# Fitting a nanobody to the helices of a DUF1858 protein

The surface this nanobody covered was mostly helical, with hydrophobic side chains lying among charged ones. It belonged to a DUF1858 domain-containing protein from the Parcubacteria group. All structures and effects on binding described here were predicted by a model, not measured at the bench.

Target sequence: MTIKKSKLKNKITKDMLLGNIAQQYPEVGEFLKEAYGLQCIGCFANVIDSFEAGMRVHGYKDKDITMALKLVNALL

Starting nanobody: QVQLQESGGGLVQPGGSLRLSCAASGSTSHIRAMGWYRQVPGKERELVATILRSSRAGFADSARGRFTISRGNAKNTVYLQMNNLKPEDTAVYYCWSLWVTGGAYDTWGQGTQVTVSS

Folding the sequences together gives this model.
Amino acid sequence: MTIKKSKLKNKITKDMLLGNIAQQYPEVGEFLKEAYGLQCIGCFANVIDSFEAGMRVHGYKDKDITMALKLVNALL
Amino acid sequence: QVQLQESGGGLVQPGGSLRLSCAASGSTSHIRAMGWYRQVPGKERELVATILRSSRAGFADSARGRFTISRGNAKNTVYLQMNNLKPEDTAVYYCWSLWVTGGAYDTWGQGTQVTVSS
Repeated sequence: MTIKKSKLKNKITKDMLLGNIAQQYPEVGEFLKEAYGLQCIGCFANVIDSFEAGMRVHGYKDKDITMALKLVNALL
Repeated sequence: QVQLQESGGGLVQPGGSLRLSCAASGSTSHIRAMGWYRQVPGKERELVATILRSSRAGFADSARGRFTISRGNAKNTVYLQMNNLKPEDTAVYYCWSLWVTGGAYDTWGQGTQVTVSS
């Protein structure tokens, strides 16, 4: 059993839905729009796209998705 | 197309402070974020802090509350103010930038050594 001394670090994962992320963390939604051009964050069209899927639709690759996850978790 | 120049590293005692600077030059208009990573030998580089073009800042848990990051927009310069330094902060600190034009690209500086020892 692993003893945890602080809250979990991995709060946003690539499988989480973009709509849920933007609702729960509005500042993350704004970052993704501004930095990565994900303009439809919070739109009905984004309700079913995971973080990973939404990034791929905008032409981003695995390296980009990994970097973006680190950045959005730093904003929390 | 973008070049990053770091400065300000050095040796400091525990509890001390350092300020790192990073100047971006070249085709800087597409930069969306800048920041700092650090690397201990044998480990992967880890994010320390980032600052968006809007000046919103983000921090890794290890840096939150002790470090601040700011931007001098006129010079495309980013500053990392590191306070209450601990031996665990010893690492090579890399300036990093994210720029987006038709895809996402990153650029890294050469690194500056920060050593915190008693």

Residues are numbered sequentially along each chain, without an antibody numbering scheme. At the outset, the binder's CDR2 lay against target Glu27, Phe31 and Leu71, while CDR3 covered target Tyr36, Tyr60, Asp64, Met67 and Leu71. Each candidate was made from the working design, the best so far, and compared with it. Edits always refer to the binder.

## 1. His30 to Asn

Changing His30 to Asn in CDR1 left the ranking about the same. Neither side chain made lasting contact with the target, which probably explains the indifference. The working design kept histidine.

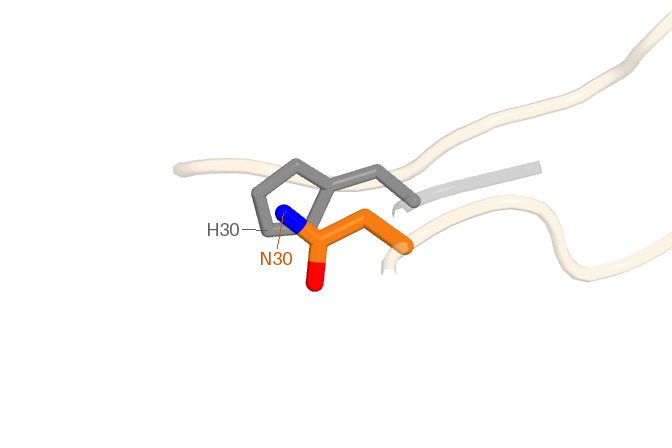
His30 to Asn, with no target residue near enough to draw; close-ups show old side chains in gray, new ones in orange and target residues in blue. In every panel, a dashed line is a polar contact in that particular model; a bond that most other predictions lack is treated as absent in the text.

## 2. Gly58 to Leu and Phe59 to Tyr

With Gly58 to Leu and Phe59 to Tyr in CDR2, the candidate ranked higher and became the working design. Glycine had only grazed target Ala74 and Leu75, whereas leucine packed against target Glu27, Phe31 and Leu75. Tyr59 gave up phenylalanine's backbone hydrogen bond to target Ala74 and just brushed Leu75.

The binder also shifted. Its Leu47 gained contact with target Ala74 and Leu75, and its Leu52 with Glu34, while its Thr50, Arg64 and Trp96 lost contacts. Covering a hydrophobic patch with leucine plausibly helped, though the edits were not separated.

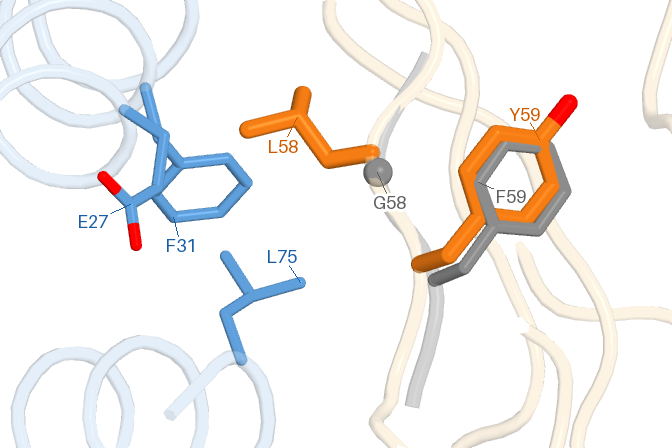
Gly58 to Leu and Phe59 to Tyr near target Glu27, Phe31 and Leu75, with the old binder laid onto the new pose.

## 3. Ser54 to Arg

Ser54 to Arg, in CDR2, ranked lower and was dropped. Serine's hydrogen bond to target Glu34 became a salt bridge. That looks favorable on paper, but a long, flexible side chain pays to be held still, so the compact hydroxyl may have been the better partner.

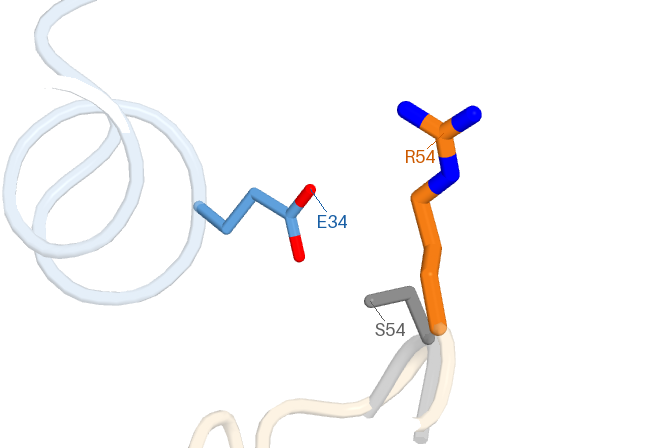
Ser54 to Arg beside target Glu34.

## 4. Val100 to Ile

The CDR3 edit Val100 to Ile ranked higher and was carried forward. Valine had rested on target Tyr60, and isoleucine reached target Tyr36 as well. Its extra carbon apparently covered more of this aromatic surface while preserving the branched shape.

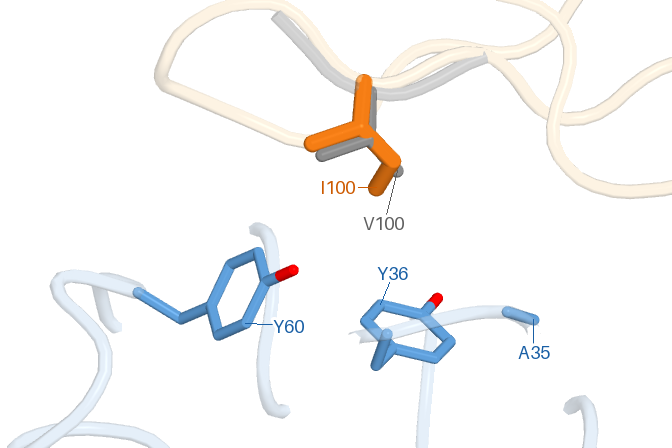
Val100 to Ile with target Ala35, Tyr36 and Tyr60.

## 5. Ala104 to Ser

Ala104 to Ser, also in CDR3, made little difference to the ranking, so alanine stayed. It had packed against target Tyr36 and Asp64, with a backbone hydrogen bond to Asp64. Serine lost the packing but added a side-chain hydrogen bond to Asp64 and a backbone one to target Lys63, seemingly an even trade.

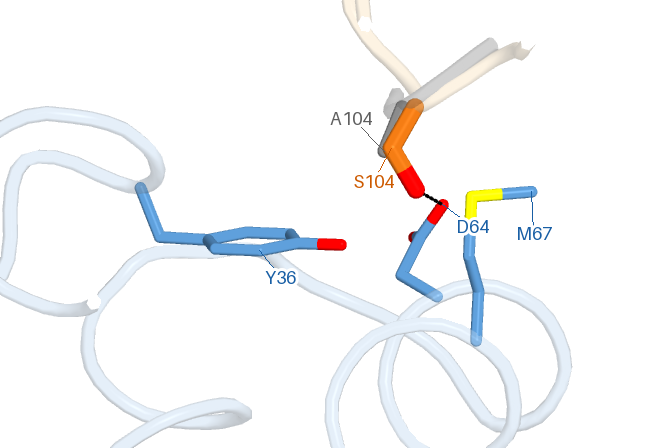
Ala104 to Ser among target Tyr36, Asp64 and Met67.

## 6. Ser54 to Ala and Gly103 to Ile

Pairing Ser54 to Ala with Gly103 to Ile in CDR3 ranked far lower, and neither was kept. Without a hydroxyl, Ala54 lost the hydrogen bond to target Glu34. Ile103 stayed as marginal to target Asp64 as glycine had been, while binder Ala104 stopped packing against that aspartate. Either edit could have been costly.

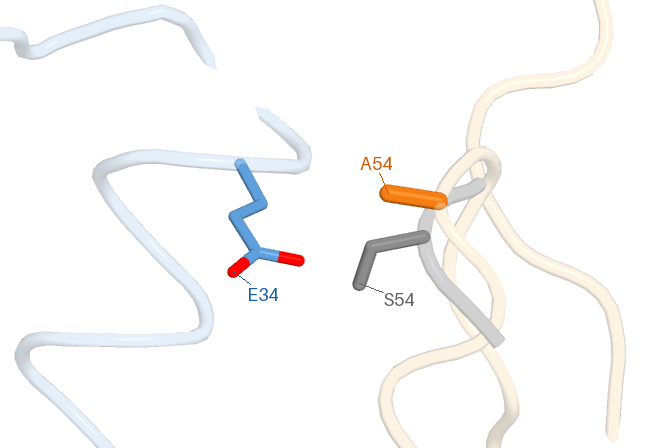
Ser54 to Ala next to target Glu34.

## 7. Ser54 to Gly and Asp106 to Arg

The candidate combining Ser54 to Gly with Asp106 to Arg in CDR3 ranked lower and was set aside. Again the hydrogen bond to target Glu34 disappeared. Aspartate had skimmed target Met67, and arginine merely skimmed Met67 and Leu71. Binder Leu52 gained packing against target Glu30, but this evidently did not offset the pair's cost.

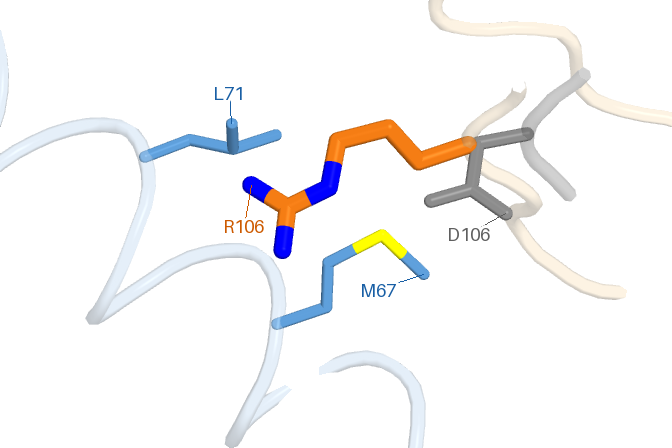
Asp106 to Arg near target Met67 and Leu71.

## 8. Arg32 to Asn

Replacing Arg32 with Asn in CDR1 lowered the ranking, so arginine remained. Both residues packed against target Ala35 and hydrogen-bonded to its backbone, and binder Thr50 even gained contact with target Phe31. The contacts did not explain the decline.

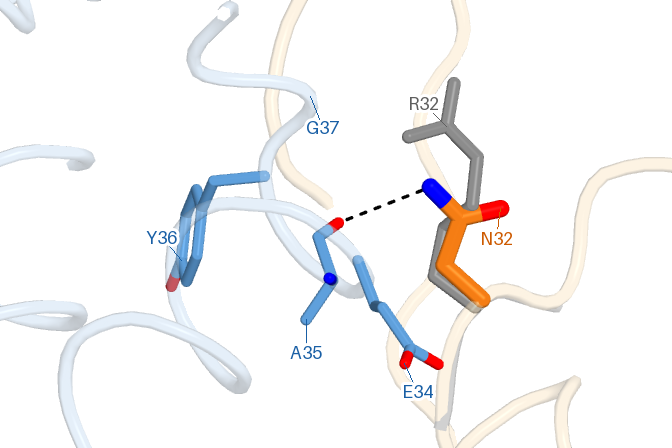
Arg32 to Asn alongside target Glu34, Ala35, Tyr36 and Gly37.

## 9. Asp106 to Glu

Asp106 to Glu ranked higher and joined the working design. Where aspartate had hardly reached target Met67, glutamate packed against it and formed a salt bridge with target Lys70. The charge was unchanged, so the extra methylene probably mattered by bringing the acid within reach. The earlier arginine had offered length, but with a charge unsuited to lysine.

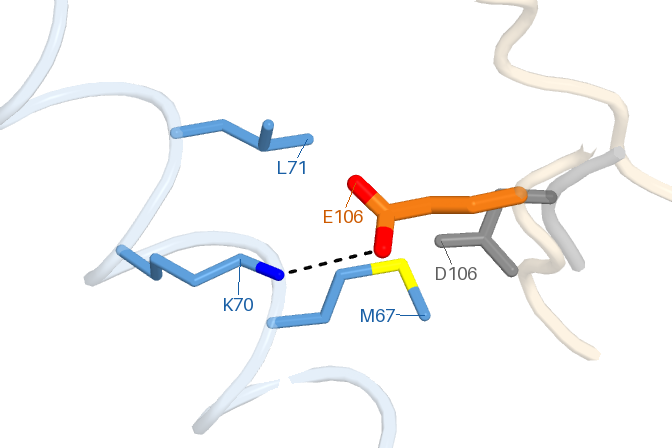
Asp106 to Glu with target Met67, Lys70 and Leu71.

## 10. Arg53 to Asn and Trp96 to Phe

Together, Arg53 to Asn in CDR2 and Trp96 to Phe in CDR3 ranked far lower and were discarded. Tryptophan had packed against target Leu71, but the smaller ring found no stable contact. Binder Leu98 also lost Leu71, and binder Arg64 lost a salt bridge to target Glu27.

There were gains: binder Asn53 and Ser54 made backbone hydrogen bonds to target Glu34, which Arg53 had only brushed, and binder Thr50 met target Phe31 and Leu75. Uncovering Leu71 seems the likelier cause of the fall, though neither edit was tried alone.

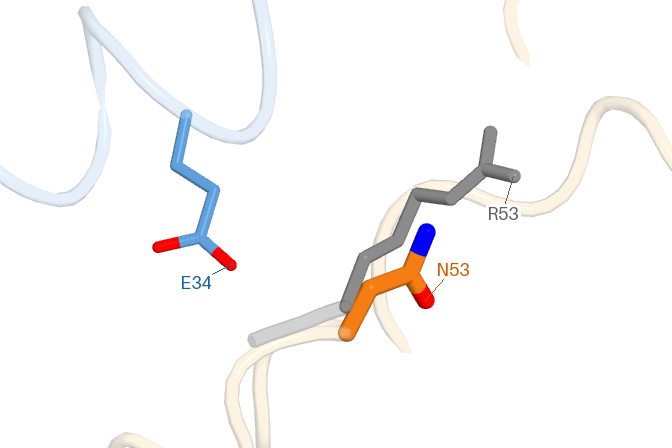
Arg53 to Asn beside target Glu34.

## 11. Leu98 to Val

On its own, Leu98 to Val in CDR3 ranked far lower, and leucine was retained. Leucine had spanned target Tyr36 and Leu71, while the shorter valine only grazed Ala35 and Leu71. Binder Arg32 also lost its hydrogen bond to target Ala35, although binder Ser54 gained a backbone bond to Glu34. This site appeared to need reach as well as hydrophobicity.

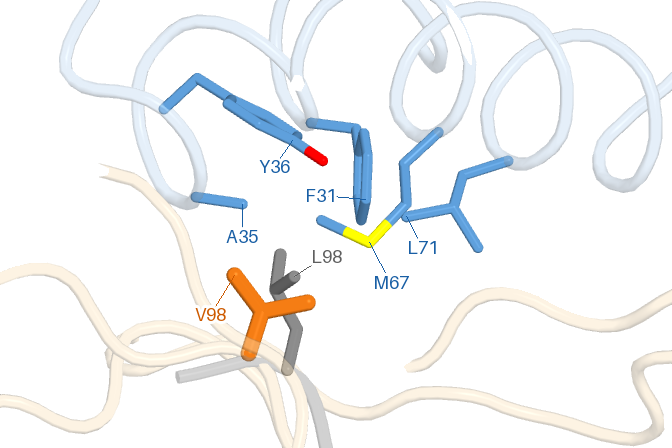
Leu98 to Val amid target Phe31, Ala35, Tyr36, Met67 and Leu71.

## 12. Leu52 to Lys and Leu58 to Trp

The CDR2 edits Leu52 to Lys and Leu58 to Trp ranked far lower and went no further. Lysine still packed against target Phe31 and Glu34, but tryptophan lost Glu27 and Phe31, holding only Leu75. The pose moved, separating binder Leu47 from target Leu75 and breaking binder Arg64's salt bridge to Glu27. Tryptophan's bulk, a charge beside Phe31, or both may have been responsible.

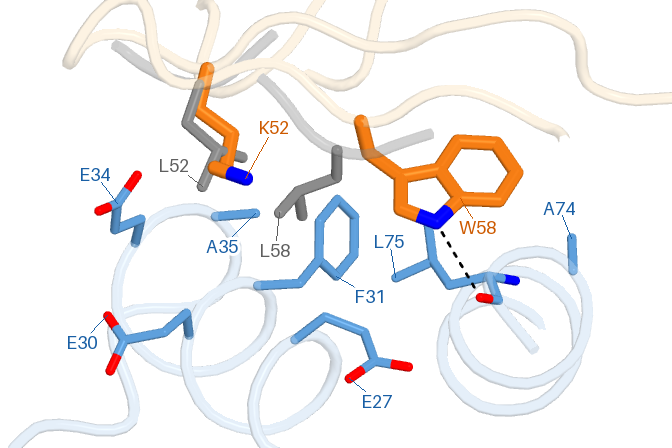
Leu52 to Lys and Leu58 to Trp with target residues including Glu27, Phe31, Glu34 and Leu75.

## 13. Tyr59 to Gln and Leu98 to Asn

Tyr59 to Gln with Leu98 to Asn ranked far lower and was not adopted. The model could not place this binder reliably, so its contacts were unknown. Tyr59 had only skirted target Glu27 and Leu75, whereas Leu98 had packed against Tyr36 and Leu71. Given the valine result, losing leucine was the stronger suspect, but the other edit could have contributed.

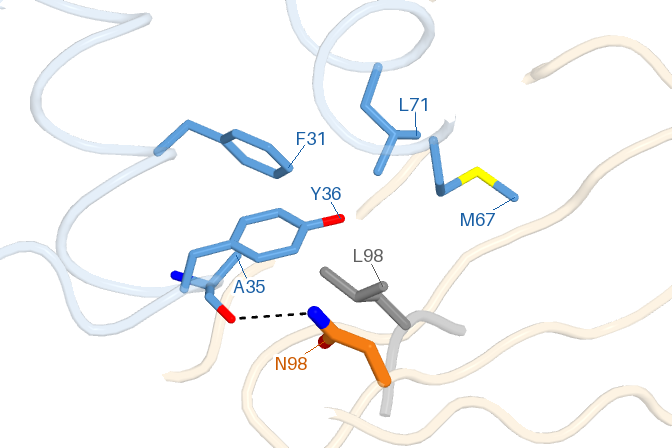
Leu98 to Asn with target Phe31, Ala35, Tyr36, Met67 and Leu71.

## 14. Thr50 to Ser and Arg53 to Gly

A lower ranking followed Thr50 to Ser and Arg53 to Gly in CDR2, leaving the working design as it was. Before and after, position 50 lightly touched target Leu75 and position 53 target Glu34. The contacts offered no explanation, though glycine may have loosened the loop.

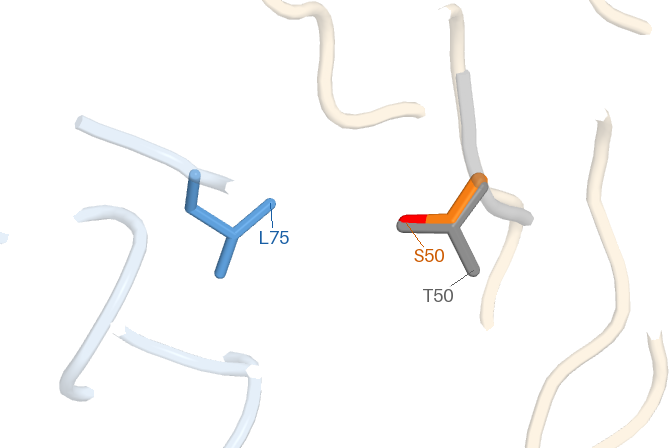
Thr50 to Ser near target Leu75.

## 15. Gly103 to Gln

Gly103 to Gln ranked about level with the working design, which kept glycine. Both residues made only glancing contact with target Asp64. The position evidently had room for a flexible polar side chain, but gained nothing from it.

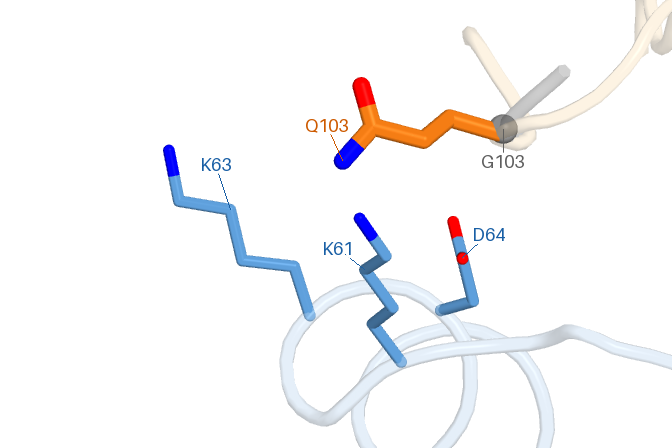
Gly103 to Gln near target Lys61, Lys63 and Asp64.

## 16. Leu58 to Phe

With Leu58 to Phe, the ranking hardly moved, and leucine stayed. Phenylalanine covered the same target residues: Glu27, Phe31 and Leu75. Binder Ser54 gained a backbone hydrogen bond to target Glu34, while binder Arg64 lost its salt bridge to Glu27 and binder Ala104 its packing against Tyr36. Either hydrophobic side chain seemed adequate here.

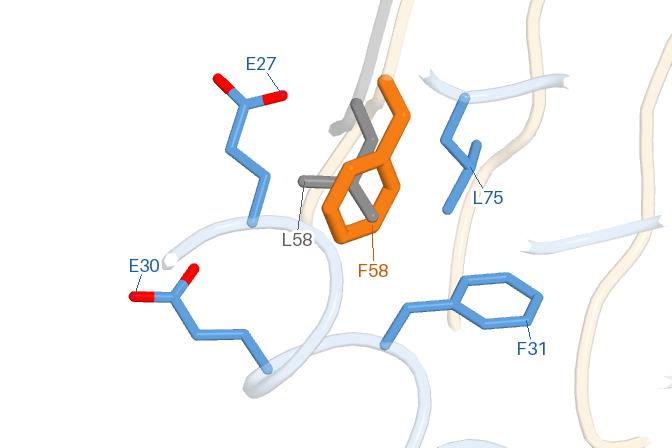
Leu58 to Phe against target Glu27, Glu30, Phe31 and Leu75.

## The final design

Candidate 9 was the best overall, carrying Gly58 to Leu, Phe59 to Tyr, Val100 to Ile and Asp106 to Glu. It ranked far higher than the starting nanobody, and its interface was predicted with confidence.

Final sequence: QVQLQESGGGLVQPGGSLRLSCAASGSTSHIRAMGWYRQVPGKERELVATILRSSRALYADSARGRFTISRGNAKNTVYLQMNNLKPEDTAVYYCWSLWITGGAYETWGQGTQVTVSS

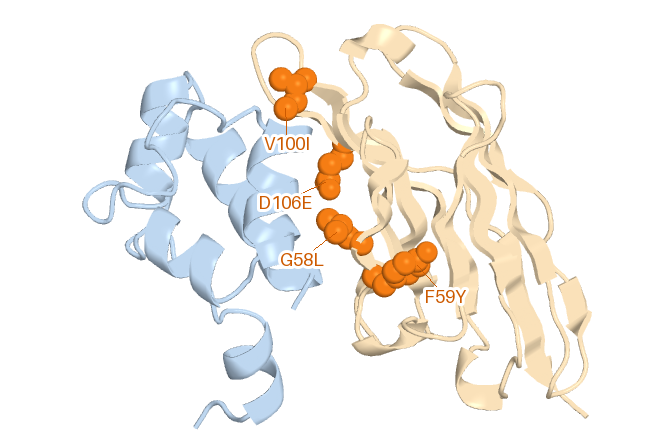
The final complex, with the target in pale blue, the binder in pale orange and side chains that differ from the start as orange spheres.

## What this target wants

The predictions favored well-fitted hydrophobic cover. In CDR3, binder Leu98 spanned target Tyr36 and Leu71, Trp96 also covered Leu71, and Ile100 joined target Tyr36 and Tyr60. Around target Phe31, Ala74 and Leu75, the binder used Leu47, Leu52 and Leu58, with phenylalanine serving about equally at 58.

Around that core, they favored polar partners of suitable length: binder Glu106 for target Lys70, Ser54 for target Glu34, and Arg32 at the backbone of target Ala35. Binder Arg56 formed salt bridges with target Glu27 and Glu30, and Arg64 with Glu27, though neither was edited. Alanine or serine suited binder position 104, beside target Asp64.

The clearest edits to avoid were shortening binder Leu98 and replacing Ser54 or Arg32. Phenylalanine at 96, lysine at 52, tryptophan at 58 and isoleucine at 103 also deserve caution, although each ranked lower only as part of a pair.